Varying a minibinder against a pentapeptide repeat protein

The target is a pentapeptide repeat-containing protein from Bacillota, possibly a single domain of it.

Target sequence: MIRIESHIEPTILDISSLVGAKLDNLYLHRAILIGQNLQNASLIKTDLRGAELDSANLSNTDLSESSLIVAFIENANLSNARLVNARLIGACLNNANLEYADLTGADIGGTNFKGAKLFGAKLLCHRINEAIFEGTYFDEYTKWPQEFDPISKGAILVDKKQINK

Starting binder, 88 residues: MIRLDELKAKFEERFRRFMEKFEDEVDEDMFDLLFDNFFNKIRRKVGSDEIDEELEEKFEKKFEKFLKIIKENLKNPGKIFQKLHKLF

Predicted complex (target, then binder):
């Protein structure tokens, strides 16, 4: 049994680990998941509005069609995560690892990517001009929407081989 | 000294009245989340259940700026969040 705390109400799951768990279609509004290991979990269509996911391991998760509106995701690992059609409006992704993450179709209006790593990520998403990219890192493999200039928005193009390998 | 619950209740009531003035121009679900986000930024910055009068006054000023940002950007929630991130 796992108990996920929340500022709204706790969620009790008949599972032994969050790792690789099937957490689809859940109500995790304002859930407290700071530092939790959710790698490989499925969170498809899950309501994570206002959730606290700071420093969580969300690598290789499927967050497709989830709602992460105003979620706190600072310093989280979202490498290789699927965020296809996710709602990230106003989310705090400061210093998050989004390496190879797929944000195709996501709504990133007002999302804060300061300090985030977007190496190889797919940013073919909505409302990109409303997101914050100042101090965000990307490489030549990062996919941007047509006519969007990340450098003019303060993002930093990096040769990944020169930053710690 | 004021408790953060009391401050939250004050701001939440003022926010509710503010939203009533703009009911037909806003996505209510989005703006309910806006207040929660605003106050959670306060809670995380303070880290305690109480604040002194000087800090309360600072947050009153931030709250007034928060309402102004919403009023000026009613049709553009992404811009609201963009500015809200910079308010703190």
């Amino acid at each position: 049994m796992i108990r996920i705390e929340s500022h709204i109400e706790p969620t009790i799951l008949d599972i032994s680990s969050l790792v690789g768990a099937k957490l689809d279609n859940l109500y995790l509004h304002r859930a407290i998941l700071i530092g939790q290991n959710l790698q490989n979990a499925s969170l498809i269509k899950t309501d994570l509005r206002g959730a606290e996911l700071d420093s969580a391991n969300l690598s290789n998760t499927d967050l497709s069609e989830s709602s992460l509106i105003v979620a706190f995701i600072e310093n989280a690992n979202l490498s290789n995560a699927r965020l296809v059609n996710a709602r990230l409006i106003g989310a705090c992704l400061n210093n998050a690892n989004l390496e190879y993450a797929d944000l195709t179709g996501a709504d990133i209006g007002g999302t804060n990517f300061k300090g985030a790593k977007l190496f190889g990520a797919k940013l073919l998403c909505h409302r990109i001009n409303e997101a914050i990219f100042e101090g965000t890192y990307f490489d030549e493999y990062t996919k941007w929407p047509q006519e969007f200039d990340p450098i003019s928005k303060g993002a930093i193009l990096v040769d990944k081989k020169q930053i710690n390998k | 000294m004021i408790r953060l619950d009391e401050l939250k209740a004050k701001f939440e009531e003022r926010f509710r009245r503010f939203m009533e003035k703009f009911e037909d121009e806003v996505d209510e679900d989005m703006f309910d989340l806006l207040f929660d986000n605003f106050f959670n930024k306060i809670r995380r910055k303070v880290g305690s259940d109480e604040i002194d009068e000087e800090l309360e006054e600072k947050f009153e000023k931030k709250f007034e700026k928060f309402l102004k940002i919403i009023k000026e950007n009613l049709k553009n929630p992404g811009k609201i969040f963009q500015k809200l991130h910079k308010l703190f």

The target's site is made of loops. I69, V70, F72 and I89 offer nonpolar surface, G90, G109 and G110 expose backbone, and I132 lies near the glycines. Charged residues include R30, R49, E52, D54, E74, R127 and E130. The binder faces this surface mainly with helices 2 and 4.

All structures and binding outcomes here are predictions, with no experiment behind them. Each variant is made from the best design so far, the incumbent, and compared with it. Mutations always refer to the binder.

One would expect the L33Q+R44F variant to bind much more weakly than the starting design. In helix 2, L33 rests against target R49, I69 and V70, while R44 forms salt bridges with target E52 and D54. The variant cannot be placed reliably, so its contacts are unknown. A polar amide on nonpolar surface and an uncharged ring beside acids are both plausible liabilities. Neither is kept.

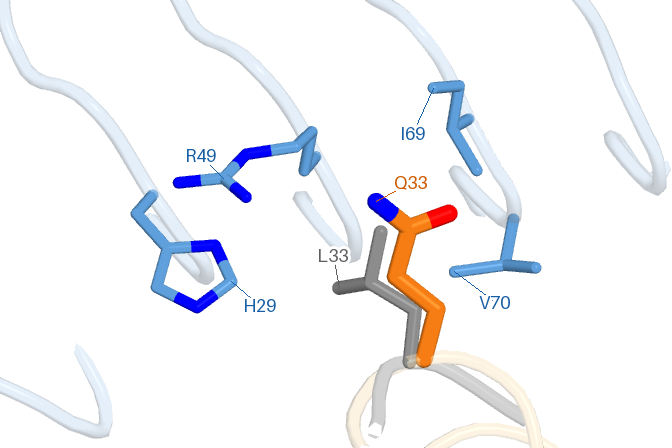
L33Q, laid onto the earlier design's pose, near target H29, R49, I69 and V70, with the old side chain gray, the new one orange and target residues blue. The close-ups each come from a single predicted structure, whose polar contacts are dashed; the text follows the consensus of the predictions, so the two can differ.

The sequence containing Q82L is predicted to bind more loosely, and is set aside. Q82, in helix 4, hydrogen-bonds to the backbone of target E130 and lies against I132. Leucine cannot make that bond, though without a dependable pose the cause of the decline stays open.

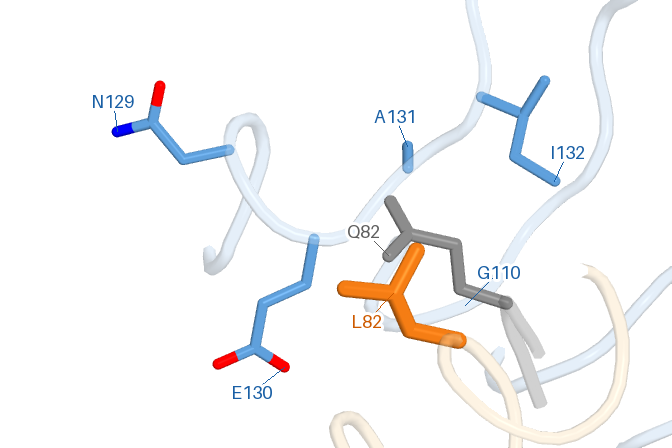
Q82L with target G110, N129, E130, A131 and I132.

The next change is N37L+G78S, and the predicted outcome is an improvement. In helix 2, L37 keeps the asparagine's contact with target V70 and adds F72, a natural match for leucine. In helix 4, G78 only grazed the target, whereas S78 meets G109 and hydrogen-bonds to E130. Elsewhere, binder D29 pairs with target R49, binder R44 trades target E52 for E74, and binder K86 reaches target I132. Either mutation could be responsible, and both enter the incumbent.

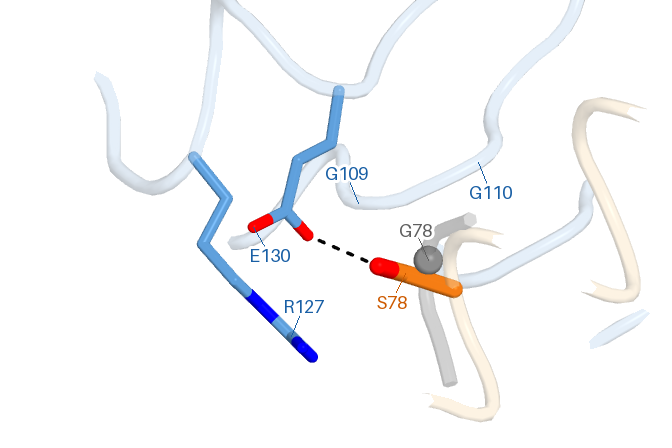
G78S with target G109, G110, R127 and E130.

N40F+S78R is probably a much worse binder, by prediction, and is dropped. N40, in helix 2, touches target F72, and S78 sits close against target G109 and E130. No trustworthy pose emerges. Both replacements are bulkier and might crowd the interface, and arginine could also be repelled by target R127.

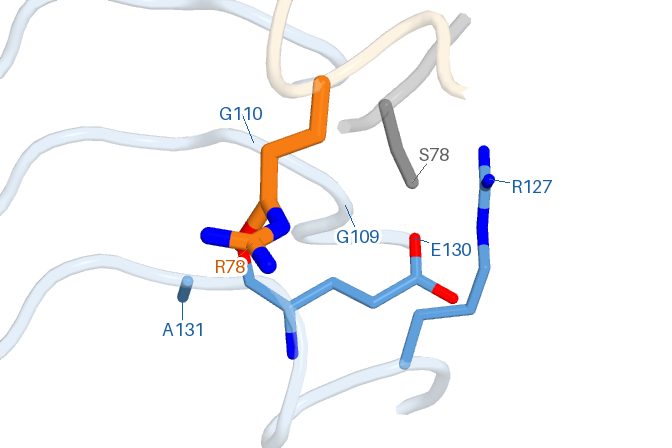
S78R with target G109, G110, R127, E130 and A131.

If D29E+H85Q is made, the binder is expected to bind worse, so the incumbent stays. E29, in helix 2, preserves the salt bridge to target R49. Q85, in helix 4, retains the histidine's hydrogen bonds to the backbone of target G90 and G110, adds A91, and still touches N112 and I132. These contacts do not explain the decline, although binder M30 does lose target I69 and binder F81 loses target G110.

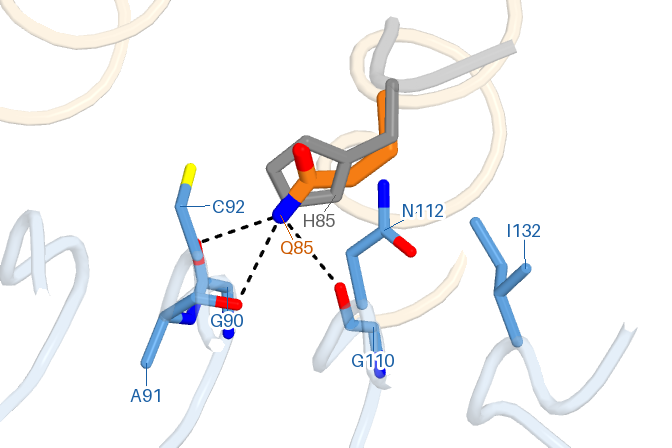
H85Q with target G90, A91, C92, G110, N112 and I132.

With L33V+L37I, predicted binding suffers badly, and both leucines stay. L33 covers target R49 and V70, and L37 covers V70 and F72. The variant's position on the target is uncertain. Valine and isoleucine are still nonpolar, but they branch close to the backbone and favor helices less than leucine does, so shape or helix stability may be the problem.

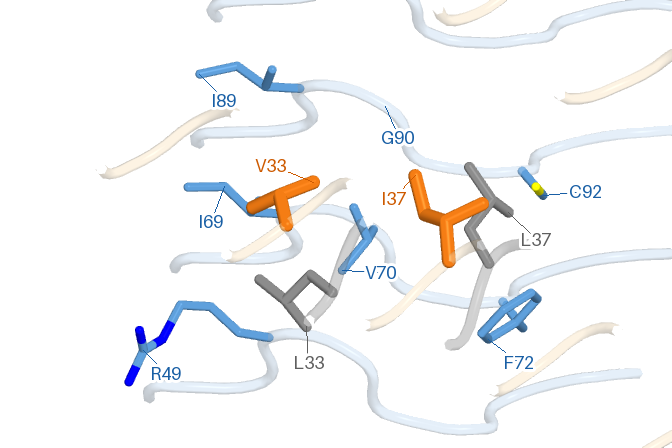
L33V+L37I with target R49, I69, V70, F72, I89, G90 and C92.

One would expect the H85A variant to bind more weakly than the incumbent. Alanine gives up the hydrogen bonds to target G90 and G110 and only brushes N112 and I132, while binder K86 also loses target I132. This lone mutation suggests that the histidine's reach and polar ring matter against exposed backbone. H85 stays.

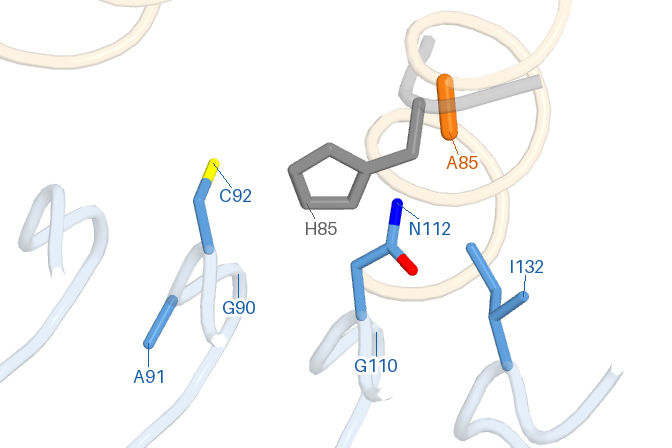
H85A with target G90, A91, C92, G110, N112 and I132.

The sequence containing R44M+F81I is predicted to bind more loosely and is not kept. R44 pairs with target D54 and E74, whereas uncharged M44 finds no lasting partner. In helix 4, F81 spans target V70, I89, G90 and G110, and the smaller I81 no longer reaches V70. Either loss might contribute.

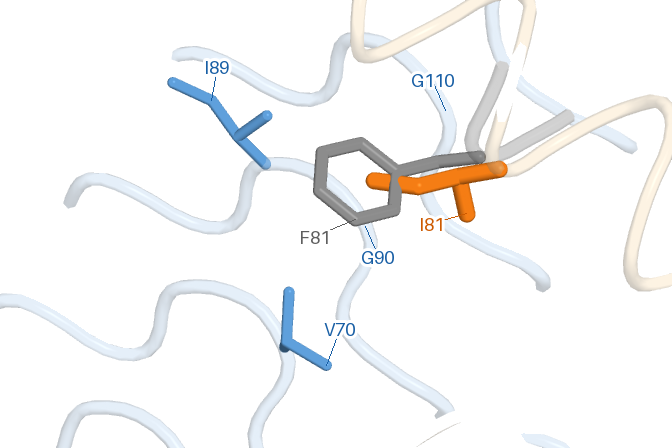
F81I with target V70, I89, G90 and G110.

The next change is P77D, and the computed outcome is an improvement. P77, in helix 4, has no persistent contact with the target, but D77 forms a salt bridge with target R127. Binder D36 also meets target R30 and binder R43 pairs with target E52, while binder M30 leaves target I69. The new charge pair is the likeliest explanation, though removing proline may also alter the helix. D77 joins the incumbent.

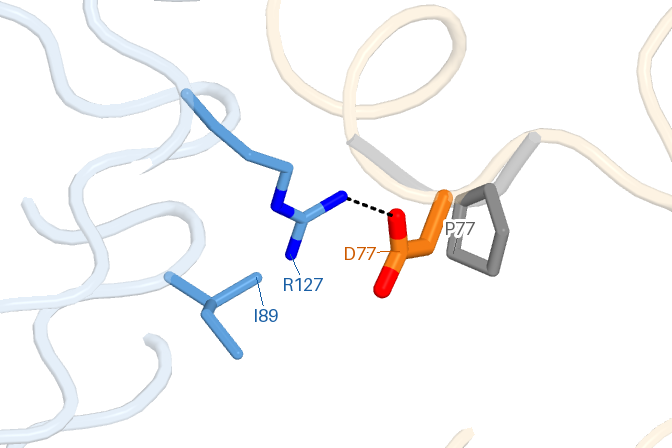
P77D with target I89 and R127.

D29E+H85Q, now in the D77 background, is probably a worse binder, according to the prediction. E29 again holds target R49. This time Q85 loses the backbone bonds to target G90 and G110 and the contact with C92, keeping N112 and I132. Since the same pair also declined with those bonds intact, their loss is unlikely to be the whole reason. The incumbent stands.

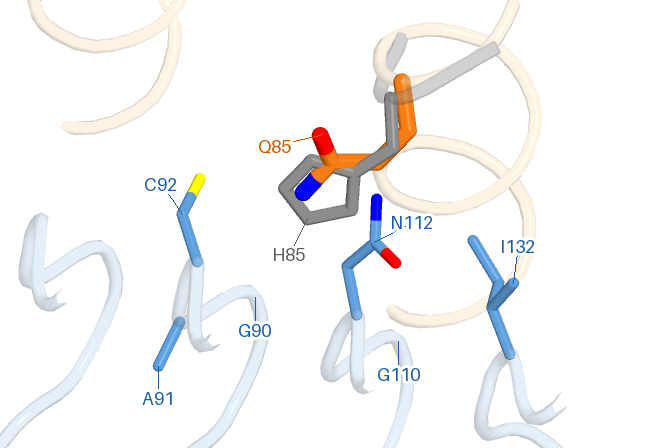
H85Q with target G90, A91, C92, G110, N112 and I132.

If R44H+F81L is made, the binder is expected to bind about equally well. H44 exchanges the arginine's salt bridge to target D54 and contact with F72 for a hydrogen bond to E74. L81 keeps target I89 and G90 but lets go of V70 and G110. Binder D36 shifts from target R30 to F72. A polar residue near the acids and a leucine over I89 seem adequate together, but the incumbent is unchanged.

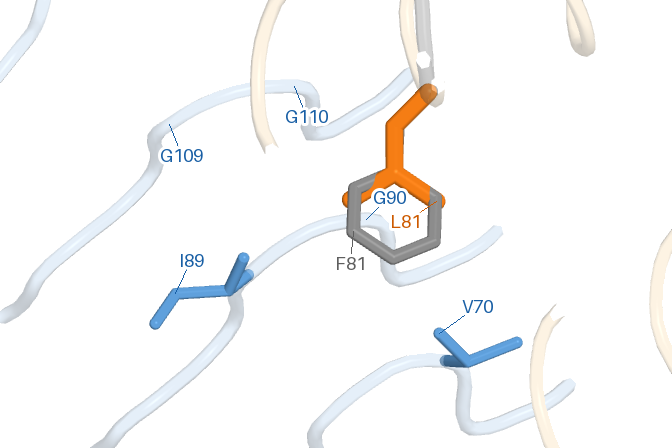
F81L with target V70, I89, G90, G109 and G110.

With F81I alone, predicted binding suffers badly, so F81 stays. I81 touches target I89, G90 and G110 but misses V70, and binder H85 loses its bond to the backbone of target G90. The leucine variant also missed V70 without a penalty, so that contact is an insufficient explanation. Isoleucine's early branch may sit poorly against the glycines and disturb H85, one helical turn away.

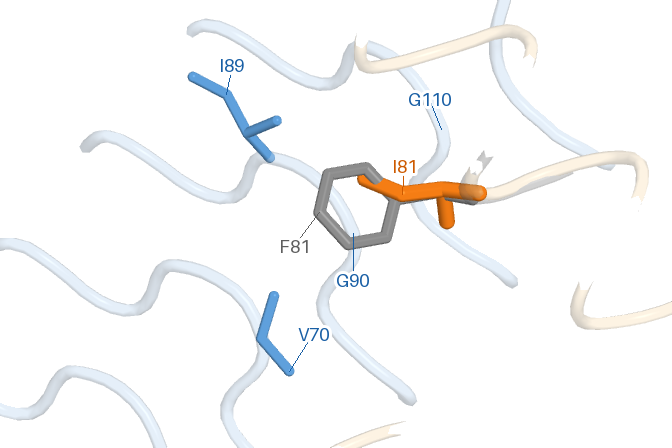
F81I with target V70, I89, G90 and G110.

One would expect the Q82K+H85Q variant to bind more weakly than the incumbent. K82 keeps target I132 but loses the glutamine's hold on E130, forming no salt bridge despite its charge. Q85 again lacks the bonds to target G90 and G110, and binder L37 slips off target F72. Helix 4 appears less well anchored, though the mutations cannot be separated. Both are discarded.

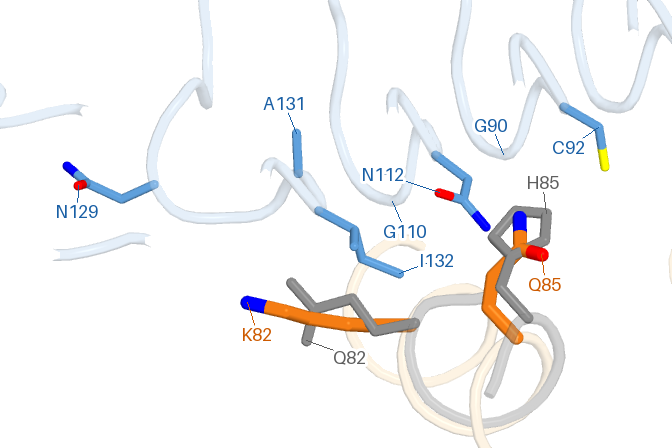
Q82K+H85Q with target G90, C92, G110, N112, N129, A131 and I132.

The sequence containing L33A+R44M is predicted to bind more loosely and is not carried forward. A33 still touches target V70 but falls short of R49. M44 gives up target D54 and F72 and only skims E74. Reduced nonpolar coverage and a missing charge partner could each account for this.

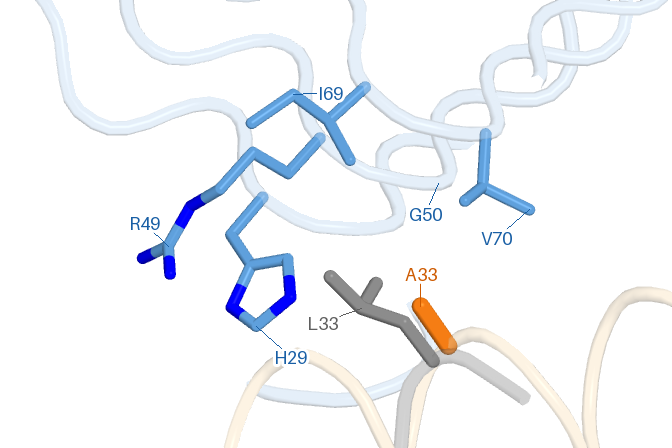
L33A with target H29, R49, G50, I69 and V70.

The next change is L37W+S78R, and the predicted outcome is a steep decline. L37 fits against target V70 and F72, and S78 bonds to target E130. The model cannot settle on a pose for their much larger replacements, which may not fit. Both variants carrying R78 have fared very poorly, but each had another bulky mutation, so arginine remains only a suspect. The incumbent is retained.

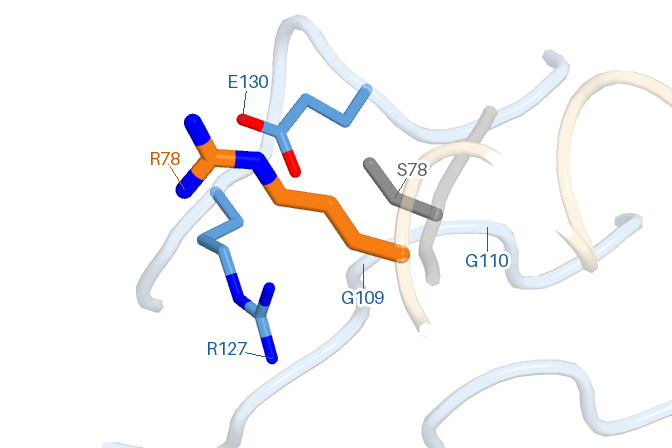
S78R with target G109, G110, R127 and E130.

N40M+Q82I is probably a better binder, by prediction, and becomes the incumbent. M40 keeps target F72 and extends along E52, which loses its salt bridge with binder R43. I82 gives up the bond to the backbone of target E130 but still lies against E130 and I132. That bond therefore looks dispensable, and its loss may not explain the Q82L result. Isoleucine may fit better than leucine here, or M40 may supply the gain.

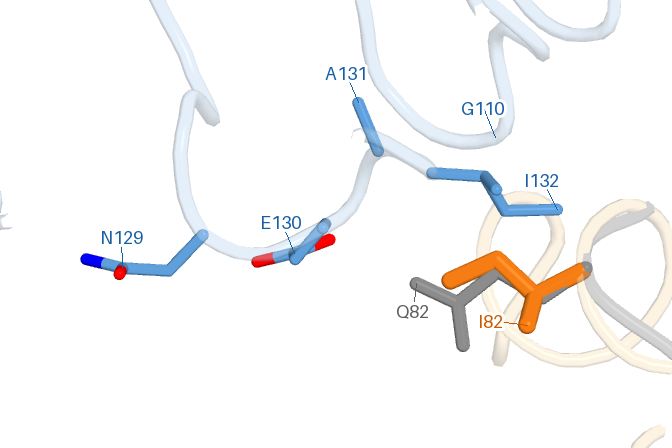
Q82I with target G110, N129, E130, A131 and I132.

If R43Y+S48T is made, the binder is expected to bind about equally well. Position 43 in helix 2 and position 48 in a loop have no sustained contact with the target before or after, which fits the neutral outcome. Neither mutation is adopted.

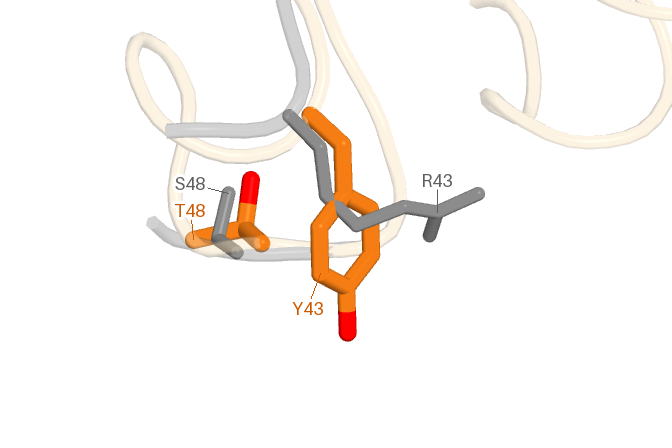
R43Y+S48T, with no target residue close enough to be drawn.

The best design overall carries N37L+N40M+P77D+G78S+Q82I. It is predicted to bind far better than the starting design, and its interface is modelled with confidence.

Final sequence: MIRLDELKAKFEERFRRFMEKFEDEVDEDMFDLLFDLFFMKIRRKVGSDEIDEELEEKFEKKFEKFLKIIKENLKNDSKIFIKLHKLF

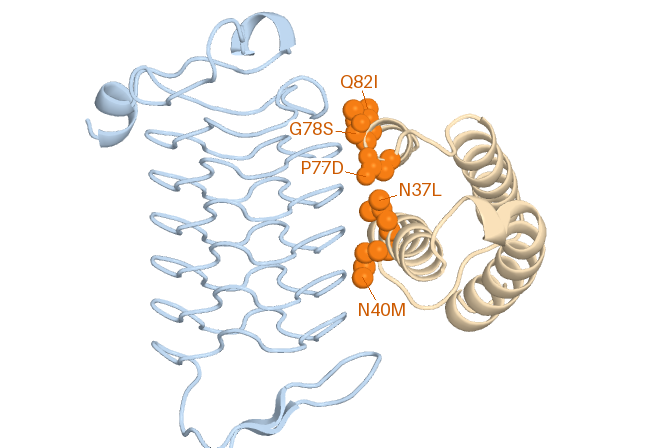
The final complex, with the target pale blue, the binder pale orange and side chains that differ from the start as orange spheres.

Along binder helix 2, the predictions favor nonpolar side chains of moderate size: L33 and L37 over target I69, V70 and F72, and M40 over F72 and E52. Along helix 4, they favor F81 across target I89 and the glycines, with leucine tolerated alongside H44, and I82 against target I132. Small, polar S78 suits target G109 and E130, while H85 supplies hydrogen bonds to the backbone of target G90 and G110.

Around this core, the predictions favor complementary charges: binder D77 for target R127, binder D29 and D36 for target R49 and R30, and binder R44 for target D54 and E74.

The clearest things to avoid in the binder, each predicted to weaken binding on its own, are isoleucine at 81, leucine at 82 and alanine at 85. Paired mutations also argue, less decisively, against a smaller or polar residue at 33, isoleucine or tryptophan at 37, phenylalanine at 40, a nonpolar residue at 44, arginine at 78 and glutamine at 85.